The binder, a nanobody, covered a patch of a DUF2288 domain-containing protein from Methylomonas where helix, strand and loop residues formed a hydrophobic surface with a polar, charged edge. Every structure and outcome described here was computed, not measured.

Target sequence: MTDSLRDLEKTKLNQETSLISWLELQRFFAAGLAISVEKELDLVEVAYQFSIDNKQIVNDWLQAKRIAPVSDQLARDWFENKADVWAVVVKPWILVQDATTRPSAINH

Starting binder: QLQLVESGGGLVQAGGSLRLSCTASGFAFRMGWFRQGPGKEREFVASIYYGLGDTYYADSVKGRFTISRDNAKNTLYLQMNSLKSEDTAVYYCATGFSMLRPVTDPEDYDYWGKGTRVTVSS

The predicted pose of the binder on its target:
Amino acid sequence: MTDSLRDLEKTKLNQETSLISWLELQRFFAAGLAISVEKELDLVEVAYQFSIDNKQIVNDWLQAKRIAPVSDQLARDWFENKADVWAVVVKPWILVQDATTRPSAINH
Amino acid sequence: QLQLVESGGGLVQAGGSLRLSCTASGFAFRMGWFRQGPGKEREFVASIYYGLGDTYYADSVKGRFTISRDNAKNTLYLQMNSLKSEDTAVYYCATGFSMLRPVTDPEDYDYWGKGTRVTVSS
Repeated sequence: MTDSLRDLEKTKLNQETSLISWLELQRFFAAGLAISVEKELDLVEVAYQFSIDNKQIVNDWLQAKRIAPVSDQLARDWFENKADVWAVVVKPWILVQDATTRPSAINH
Repeated sequence: QLQLVESGGGLVQAGGSLRLSCTASGFAFRMGWFRQGPGKEREFVASIYYGLGDTYYADSVKGRFTISRDNAKNTLYLQMNSLKSEDTAVYYCATGFSMLRPVTDPEDYDYWGKGTRVTVSS
């Protein structure tokens, strides 16, 4: 994908990224569709790599545990704390990232 | 790195049933079953997305085989009913990291088990 097409898709994904209560995502979690993204990764960059089916980089992130299905423990912690998360859909997945203590910028 | 261990193969009479299992050492978006019969190339059997996602079947097994997975145990299953002699093969578990589409091509799967043998006698 050319740099201009990449920038256009990332802008779209950035616009589709929203802050949402974890409580509203329980159906996605129950279906096994919620993927957590560690705070050091750029959520929009991860969403972009999902959108182009870049299996090599996504596999690398999975093996390094930088992304993972939301665990039962994390889901319970977020539920009990009424946590907010940054979320973006790359069908059928929803990518989520903890929003409670992030000092560095991420697209809103 | 990611390891896959199949089990559940064996000898069974035609018309019988068998359940294969595959335990994975880590997460993959897609898991699938392939098989290789005597003197044949490896062929797609079935695949499933993580969780309760979509399942896909080769035409030759539709209605007879059911793929499922237990995400808590990282375990993939293949329930094989109404077995035929044509189902005799080594069955391989595989994981794929394509996120967007069902894939039936072995080249789209990244990790493979060593296989479990199924023999269907007449």

Numbering is sequential along each chain, not by an antibody scheme. At the start, the binder's Phe27, Phe29, Tyr50, Phe97 and Met99 lay across a surface that included the target's Phe50, Val58, Leu62, Pro69 and Trp93. Along the edge, binder Ser98 and Tyr111 hydrogen-bonded to target Asp53 and Asn59 respectively, and binder Asp110 formed a salt bridge with target Lys55.

The binder bearing Phe27 to Ser, Phe97 to Tyr and Ser98 to Thr was predicted to engage the target less tightly than the starting design. It could not be placed reliably on the target. Both phenylalanines had touched target Leu62, so poorer hydrophobic packing may have contributed.

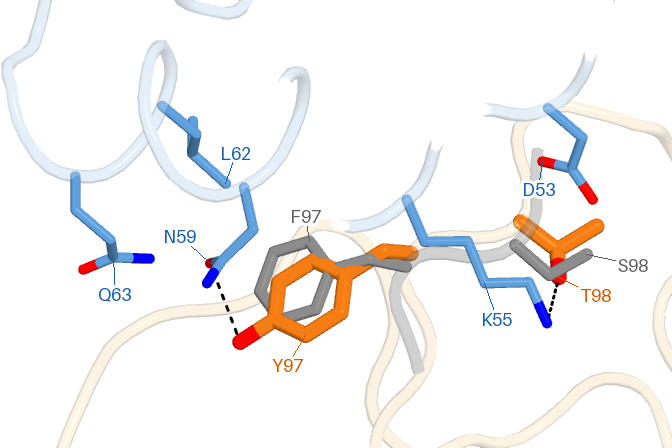
Binder Phe97 to Tyr and Ser98 to Thr, with old side chains gray, new ones orange, and target residues including Asp53, Asn59 and Leu62 blue. In every panel, a dashed line is a polar contact in that particular model; some don't hold up in repeat predictions, and the text doesn't count them.

Leu52 to Trp with Ser98 to Lys was likely a setback. Leu52 had only grazed target Ala31, while Ser98 had bonded to target Asp53. The larger side chains may not have fitted, but no dependable binding geometry emerged to show this.

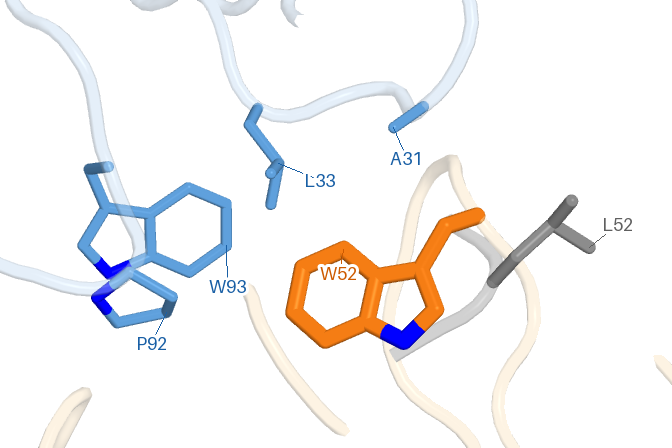
Binder Leu52 to Trp near target Ala31, Leu33, Pro92 and Trp93.

The affinity of the Phe97 to Asn and Met99 to Ser variant was estimated to be lower than that of the current lead, still the starting design. Its placement was uncertain. Small polar groups probably could not replace the packing of Phe97 against target Leu62, or of Met99 against target Phe50 and Val58.

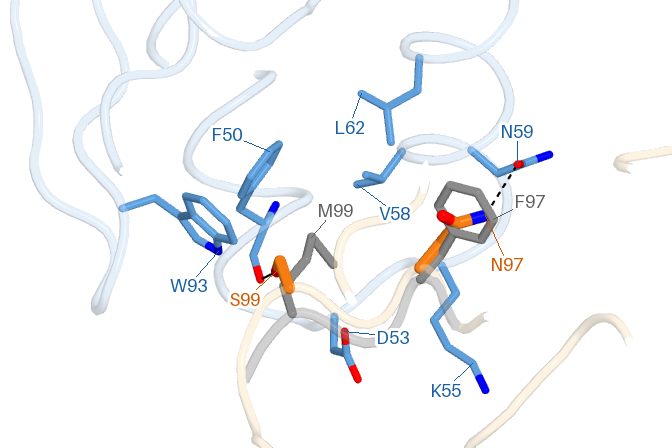
Binder Phe97 to Asn and Met99 to Ser near target Phe50, Asp53, Val58 and Leu62.

With Tyr50 to Arg and Ser98 to Lys, the binder was predicted to hold the target less tightly than the current lead, again without a reliable placement. The tyrosine had rested on target Gly32, Pro69 and Trp93, a surface plausibly better suited to a ring than a charge. Lys98 had now featured in two setbacks, though never alone.

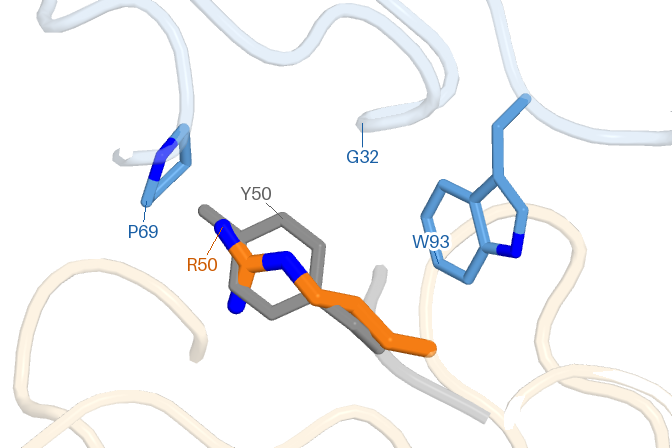
Binder Tyr50 to Arg beside target Gly32, Pro69 and Trp93.

Tyr49 to Phe, Met99 to Thr and Leu100 to Arg together were likely an improvement, and this variant became the current lead. Phe49 settled against target Pro92 and Trp93, where the tyrosine had made no lasting contact. Thr99 gave up methionine's reach to target Val58 but kept the backbone bonds to target Asp53 and Trp93, and its hydroxyl added hydrogen bonds to Asp53 and the backbone of target Phe50. Arg100 lay against Asp53 as leucine had, and the backbone of binder Phe27 bonded to target Gln63. No single mutation could be credited.

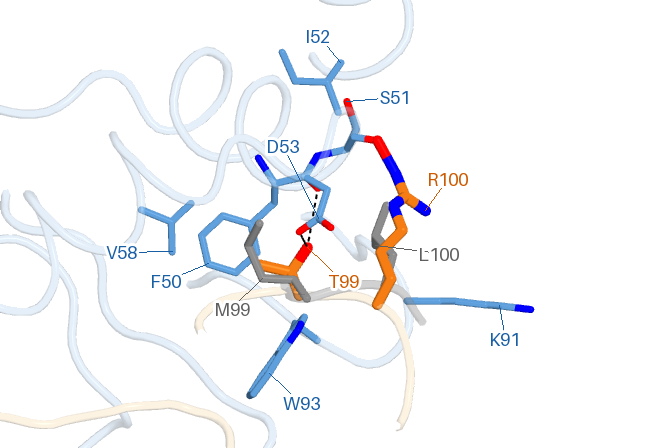
Binder Met99 to Thr and Leu100 to Arg near target Phe50, Asp53 and Trp93.

The Phe27 to Tyr variant's affinity was estimated to be lower than that of the current lead. Phenylalanine had sat against target Leu62 and Pro69, and tyrosine gave no trustworthy arrangement of the complex. As the only addition was a hydroxyl, this nonpolar spot may have lacked room or a bonding partner for it.

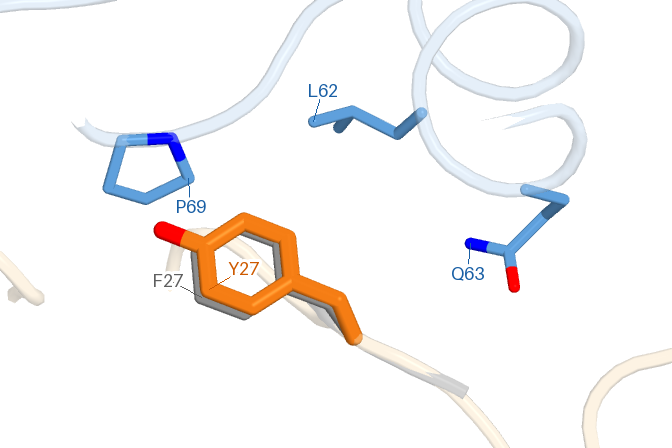
Binder Phe27 to Tyr beside target Leu62, Gln63 and Pro69.

The binder carrying Phe29 to Leu and Arg30 to His was predicted to engage the target more tightly than the current lead, and replaced it. The contacts did not explain why. Phe29 had touched target Phe50, Val58, Leu62 and Trp93, whereas leucine reached only Leu62, and neither residue at binder position 30 made a stable contact. A backbone bond between binder Leu52 and target Ala31 also disappeared.

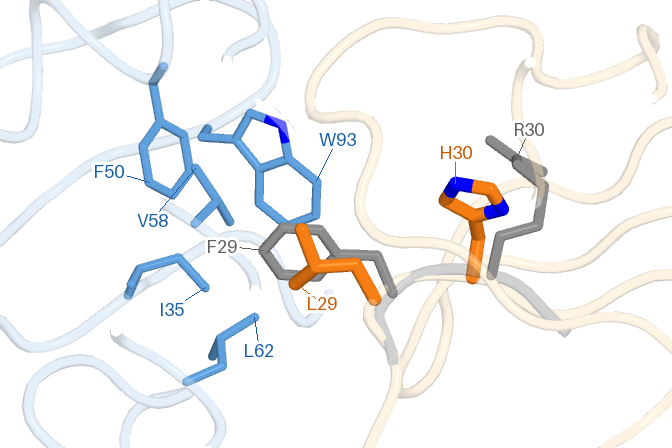
Binder Phe29 to Leu and Arg30 to His with target Phe50, Val58, Leu62 and Trp93.

Leu29 to Phe with Asp54 to Ser was likely an improvement, and both were carried forward alongside His30. The restored ring extended beyond target Leu62 to Ile35, Phe50, Val58 and Trp93, apparently filling this hydrophobic pocket more completely. Binder Phe49 gained target Leu33, and the backbone bond to target Ala31 returned. Binder position 54 had no consistent contact before or after, though an indirect contribution remained possible.

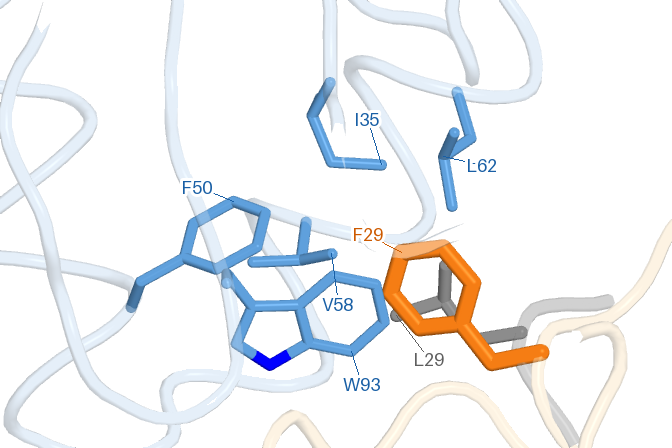
Binder Leu29 to Phe among target Ile35, Phe50, Val58, Leu62 and Trp93.

For Phe29 to Ile with Phe49 to Gly, estimated affinity fell below that of the current lead. Ile29 retained only target Leu62 and Trp93, and glycine, having no side chain, lost the contacts of Phe49 with target Leu33 and Trp93. Thinner hydrophobic coverage at either site could account for the decline.

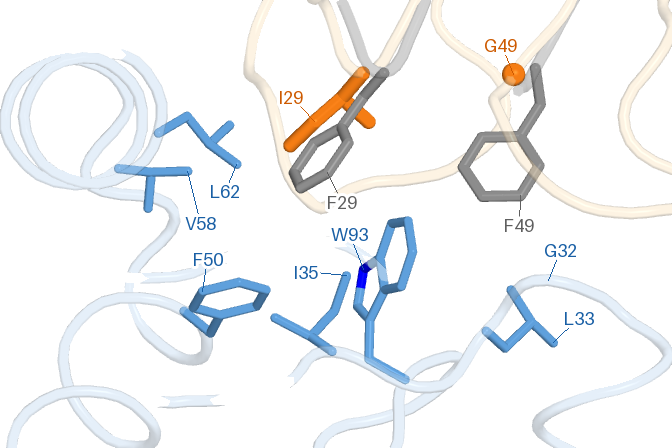
Binder Phe29 to Ile and Phe49 to Gly near target Leu33, Phe50, Leu62 and Trp93.

The binder bearing Arg101 to Ile was modelled as gripping the target more tightly, and became the current lead. Arginine had merely brushed target Pro92, but isoleucine nestled against both Pro92 and Trp93, suggesting that these rings preferred a compact nonpolar neighbor. Binder Tyr50 also gained a hydrogen bond to the backbone of target Gly32.

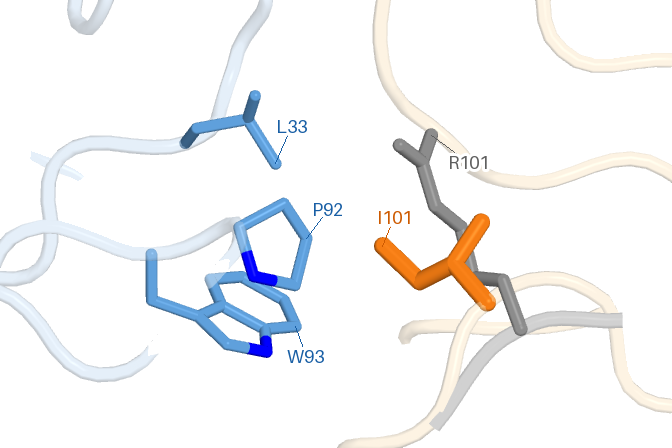
Binder Arg101 to Ile beside target Leu33, Pro92 and Trp93.

Asp110 to Tyr with Tyr111 to His was likely a major setback. Tyr110 leaned on target Asn59 in place of the salt bridge to target Lys55, and His111 lost the hydrogen bond that Tyr111 had made to Asn59. Nearby packing shifted too, but apparently could not compensate for these polar links.

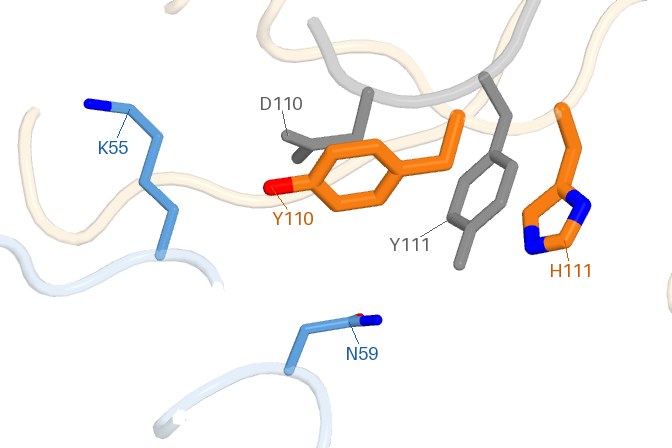
Binder Asp110 to Tyr and Tyr111 to His near target Lys55 and Asn59.

The affinity of the Phe29 to Leu and Gly51 to Glu variant was estimated to be far lower than that of the current lead. Leucine kept only target Leu62 and Trp93, and Glu51 lost glycine's faint contact with target Ala31 and Gly32. The flanking binder residues, Tyr50 and Leu52, lost their hydrogen bonds to that stretch of target backbone. Since Leu29 had earlier appeared in an improved variant, disruption by glutamate was a plausible cause, though not an isolated one.

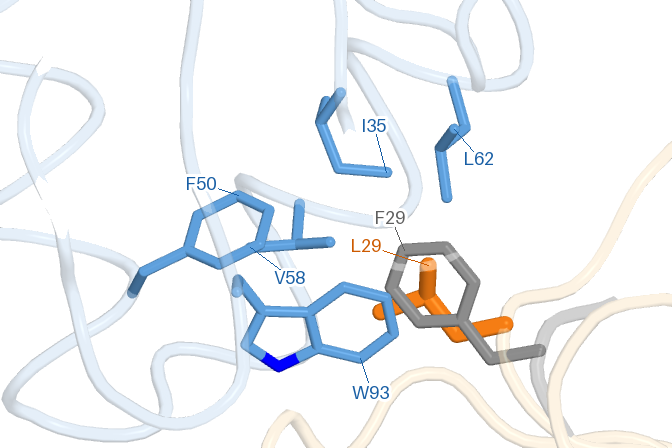
Binder Phe29 to Leu among target Ile35, Phe50, Val58, Leu62 and Trp93.

With Leu52 to Phe, the binder was expected to engage the target about as tightly as the current lead, which was retained. Leucine had packed against target Ala31 and bonded to it backbone to backbone, while phenylalanine only skimmed target Ala30 and Ala31. New packing of binder Tyr50 on target Trp93 may have offset the loss.

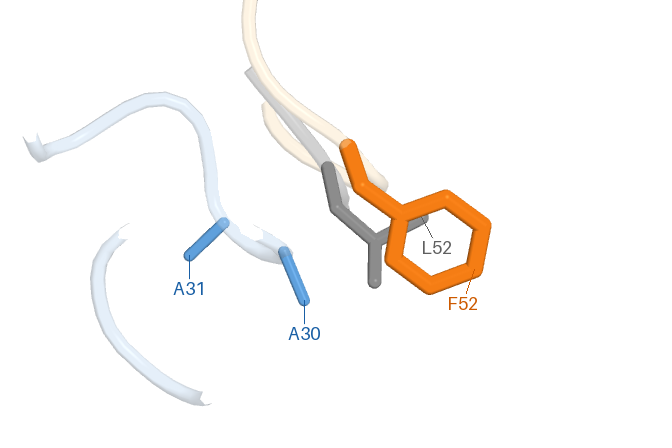
Binder Leu52 to Phe beside target Ala30 and Ala31.

The combination of His30 to Asn, Ile101 to Arg and Pro102 to Arg was likely a large setback. Arg101 touched target Pro92 but not Trp93, and binder Tyr50 and Glu107 lost their hydrogen bonds to target Gly32 and Lys55 respectively. This agreed with the earlier preference for isoleucine, although binder positions 30 and 102, without persistent contacts in either form, might have altered loop shape.

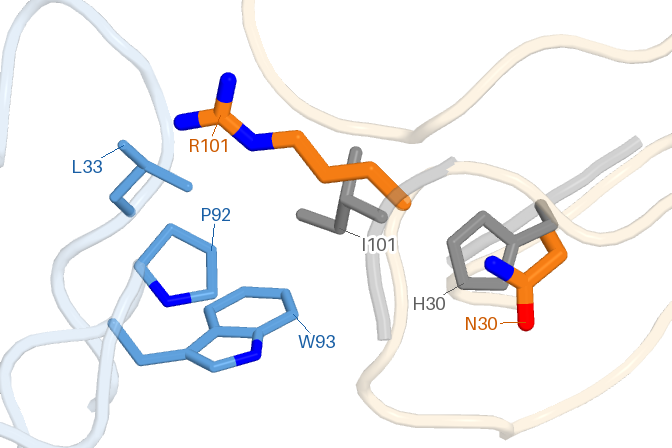
Binder Ile101 to Arg and His30 to Asn with target Leu33, Pro92 and Trp93.

With Phe49 to Arg, Phe97 to Arg and Tyr109 to Leu, computed affinity was far below that of the current lead. Arg49 kept target Trp93 but traded Leu33 for Pro92, Arg97 kept target Asn59 but lost Leu62, and Leu109 lost a marginal contact with target Lys55. Binder Phe29 and Ile101 also shed some packing. Placing charges on largely nonpolar surface was probably costly.

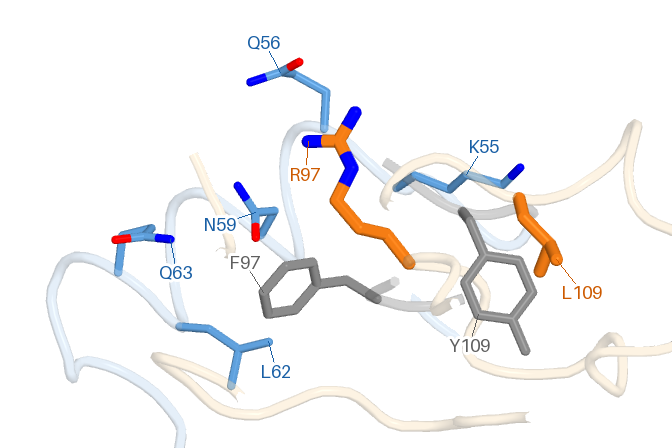
Binder Phe97 to Arg and Tyr109 to Leu near target Lys55, Asn59 and Leu62.

The binder bearing Asp110 to Gln was predicted to engage the target less tightly than the current lead. Neutral glutamine still touched target Lys55 but could not form the salt bridge, which suggested that the charge mattered. Some contacts with target Ala31, Leu33 and Val58 also lapsed, while a hydrogen bond to target Gln63 reappeared.

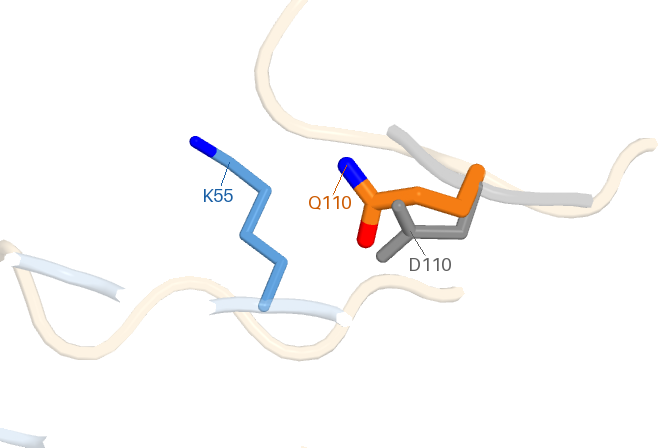
Binder Asp110 to Gln beside target Lys55.

The best design overall was the lead established by Arg101 to Ile, which also carried Arg30 to His, Tyr49 to Phe, Asp54 to Ser, Met99 to Thr and Leu100 to Arg. It was predicted to bind far better than the starting design, with a confidently modelled interface.

Final binder: QLQLVESGGGLVQAGGSLRLSCTASGFAFHMGWFRQGPGKEREFVASIFYGLGSTYYADSVKGRFTISRDNAKNTLYLQMNSLKSEDTAVYYCATGFSTRIPVTDPEDYDYWGKGTRVTVSS

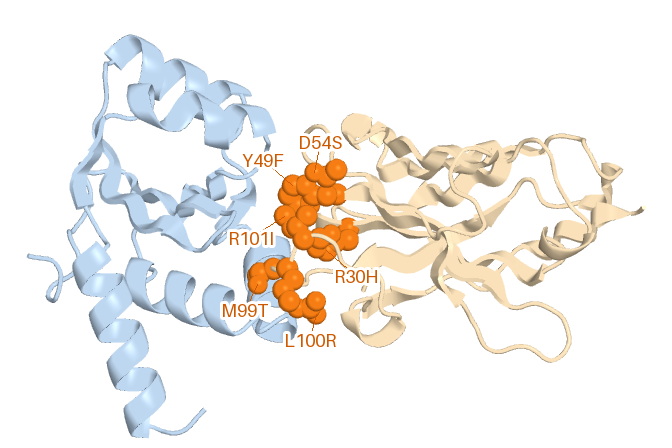
The whole final complex, with the target pale blue, the binder pale orange and side chains that differ from the start as orange spheres.

For the target's hydrophobic surface, the predictions favored binder phenylalanines at 27 against Pro69, at 29 in the pocket lined by Phe50 and Leu62, at 49 against Leu33 and Trp93, and at 97 against Leu62, with isoleucine at 101 beside Pro92 and Trp93. For the target's polar edge, they favored small hydroxyl side chains at binder positions 98 and 99 and arginine at 100 around Asp53, an acid at 110 for Lys55, and tyrosine at 111 for Asn59. Binder Tyr50 and Gly51 suited the close approach to the target backbone at Ala31 and Gly32, while binder position 52 accepted leucine or phenylalanine.

Single mutations argued most directly against tyrosine at 27, arginine at 101 and loss of the charge at 110. Less certainly, because the mutations came in groups, the predictions also disfavored charged side chains at binder positions 49, 50, 51, 97 and 98.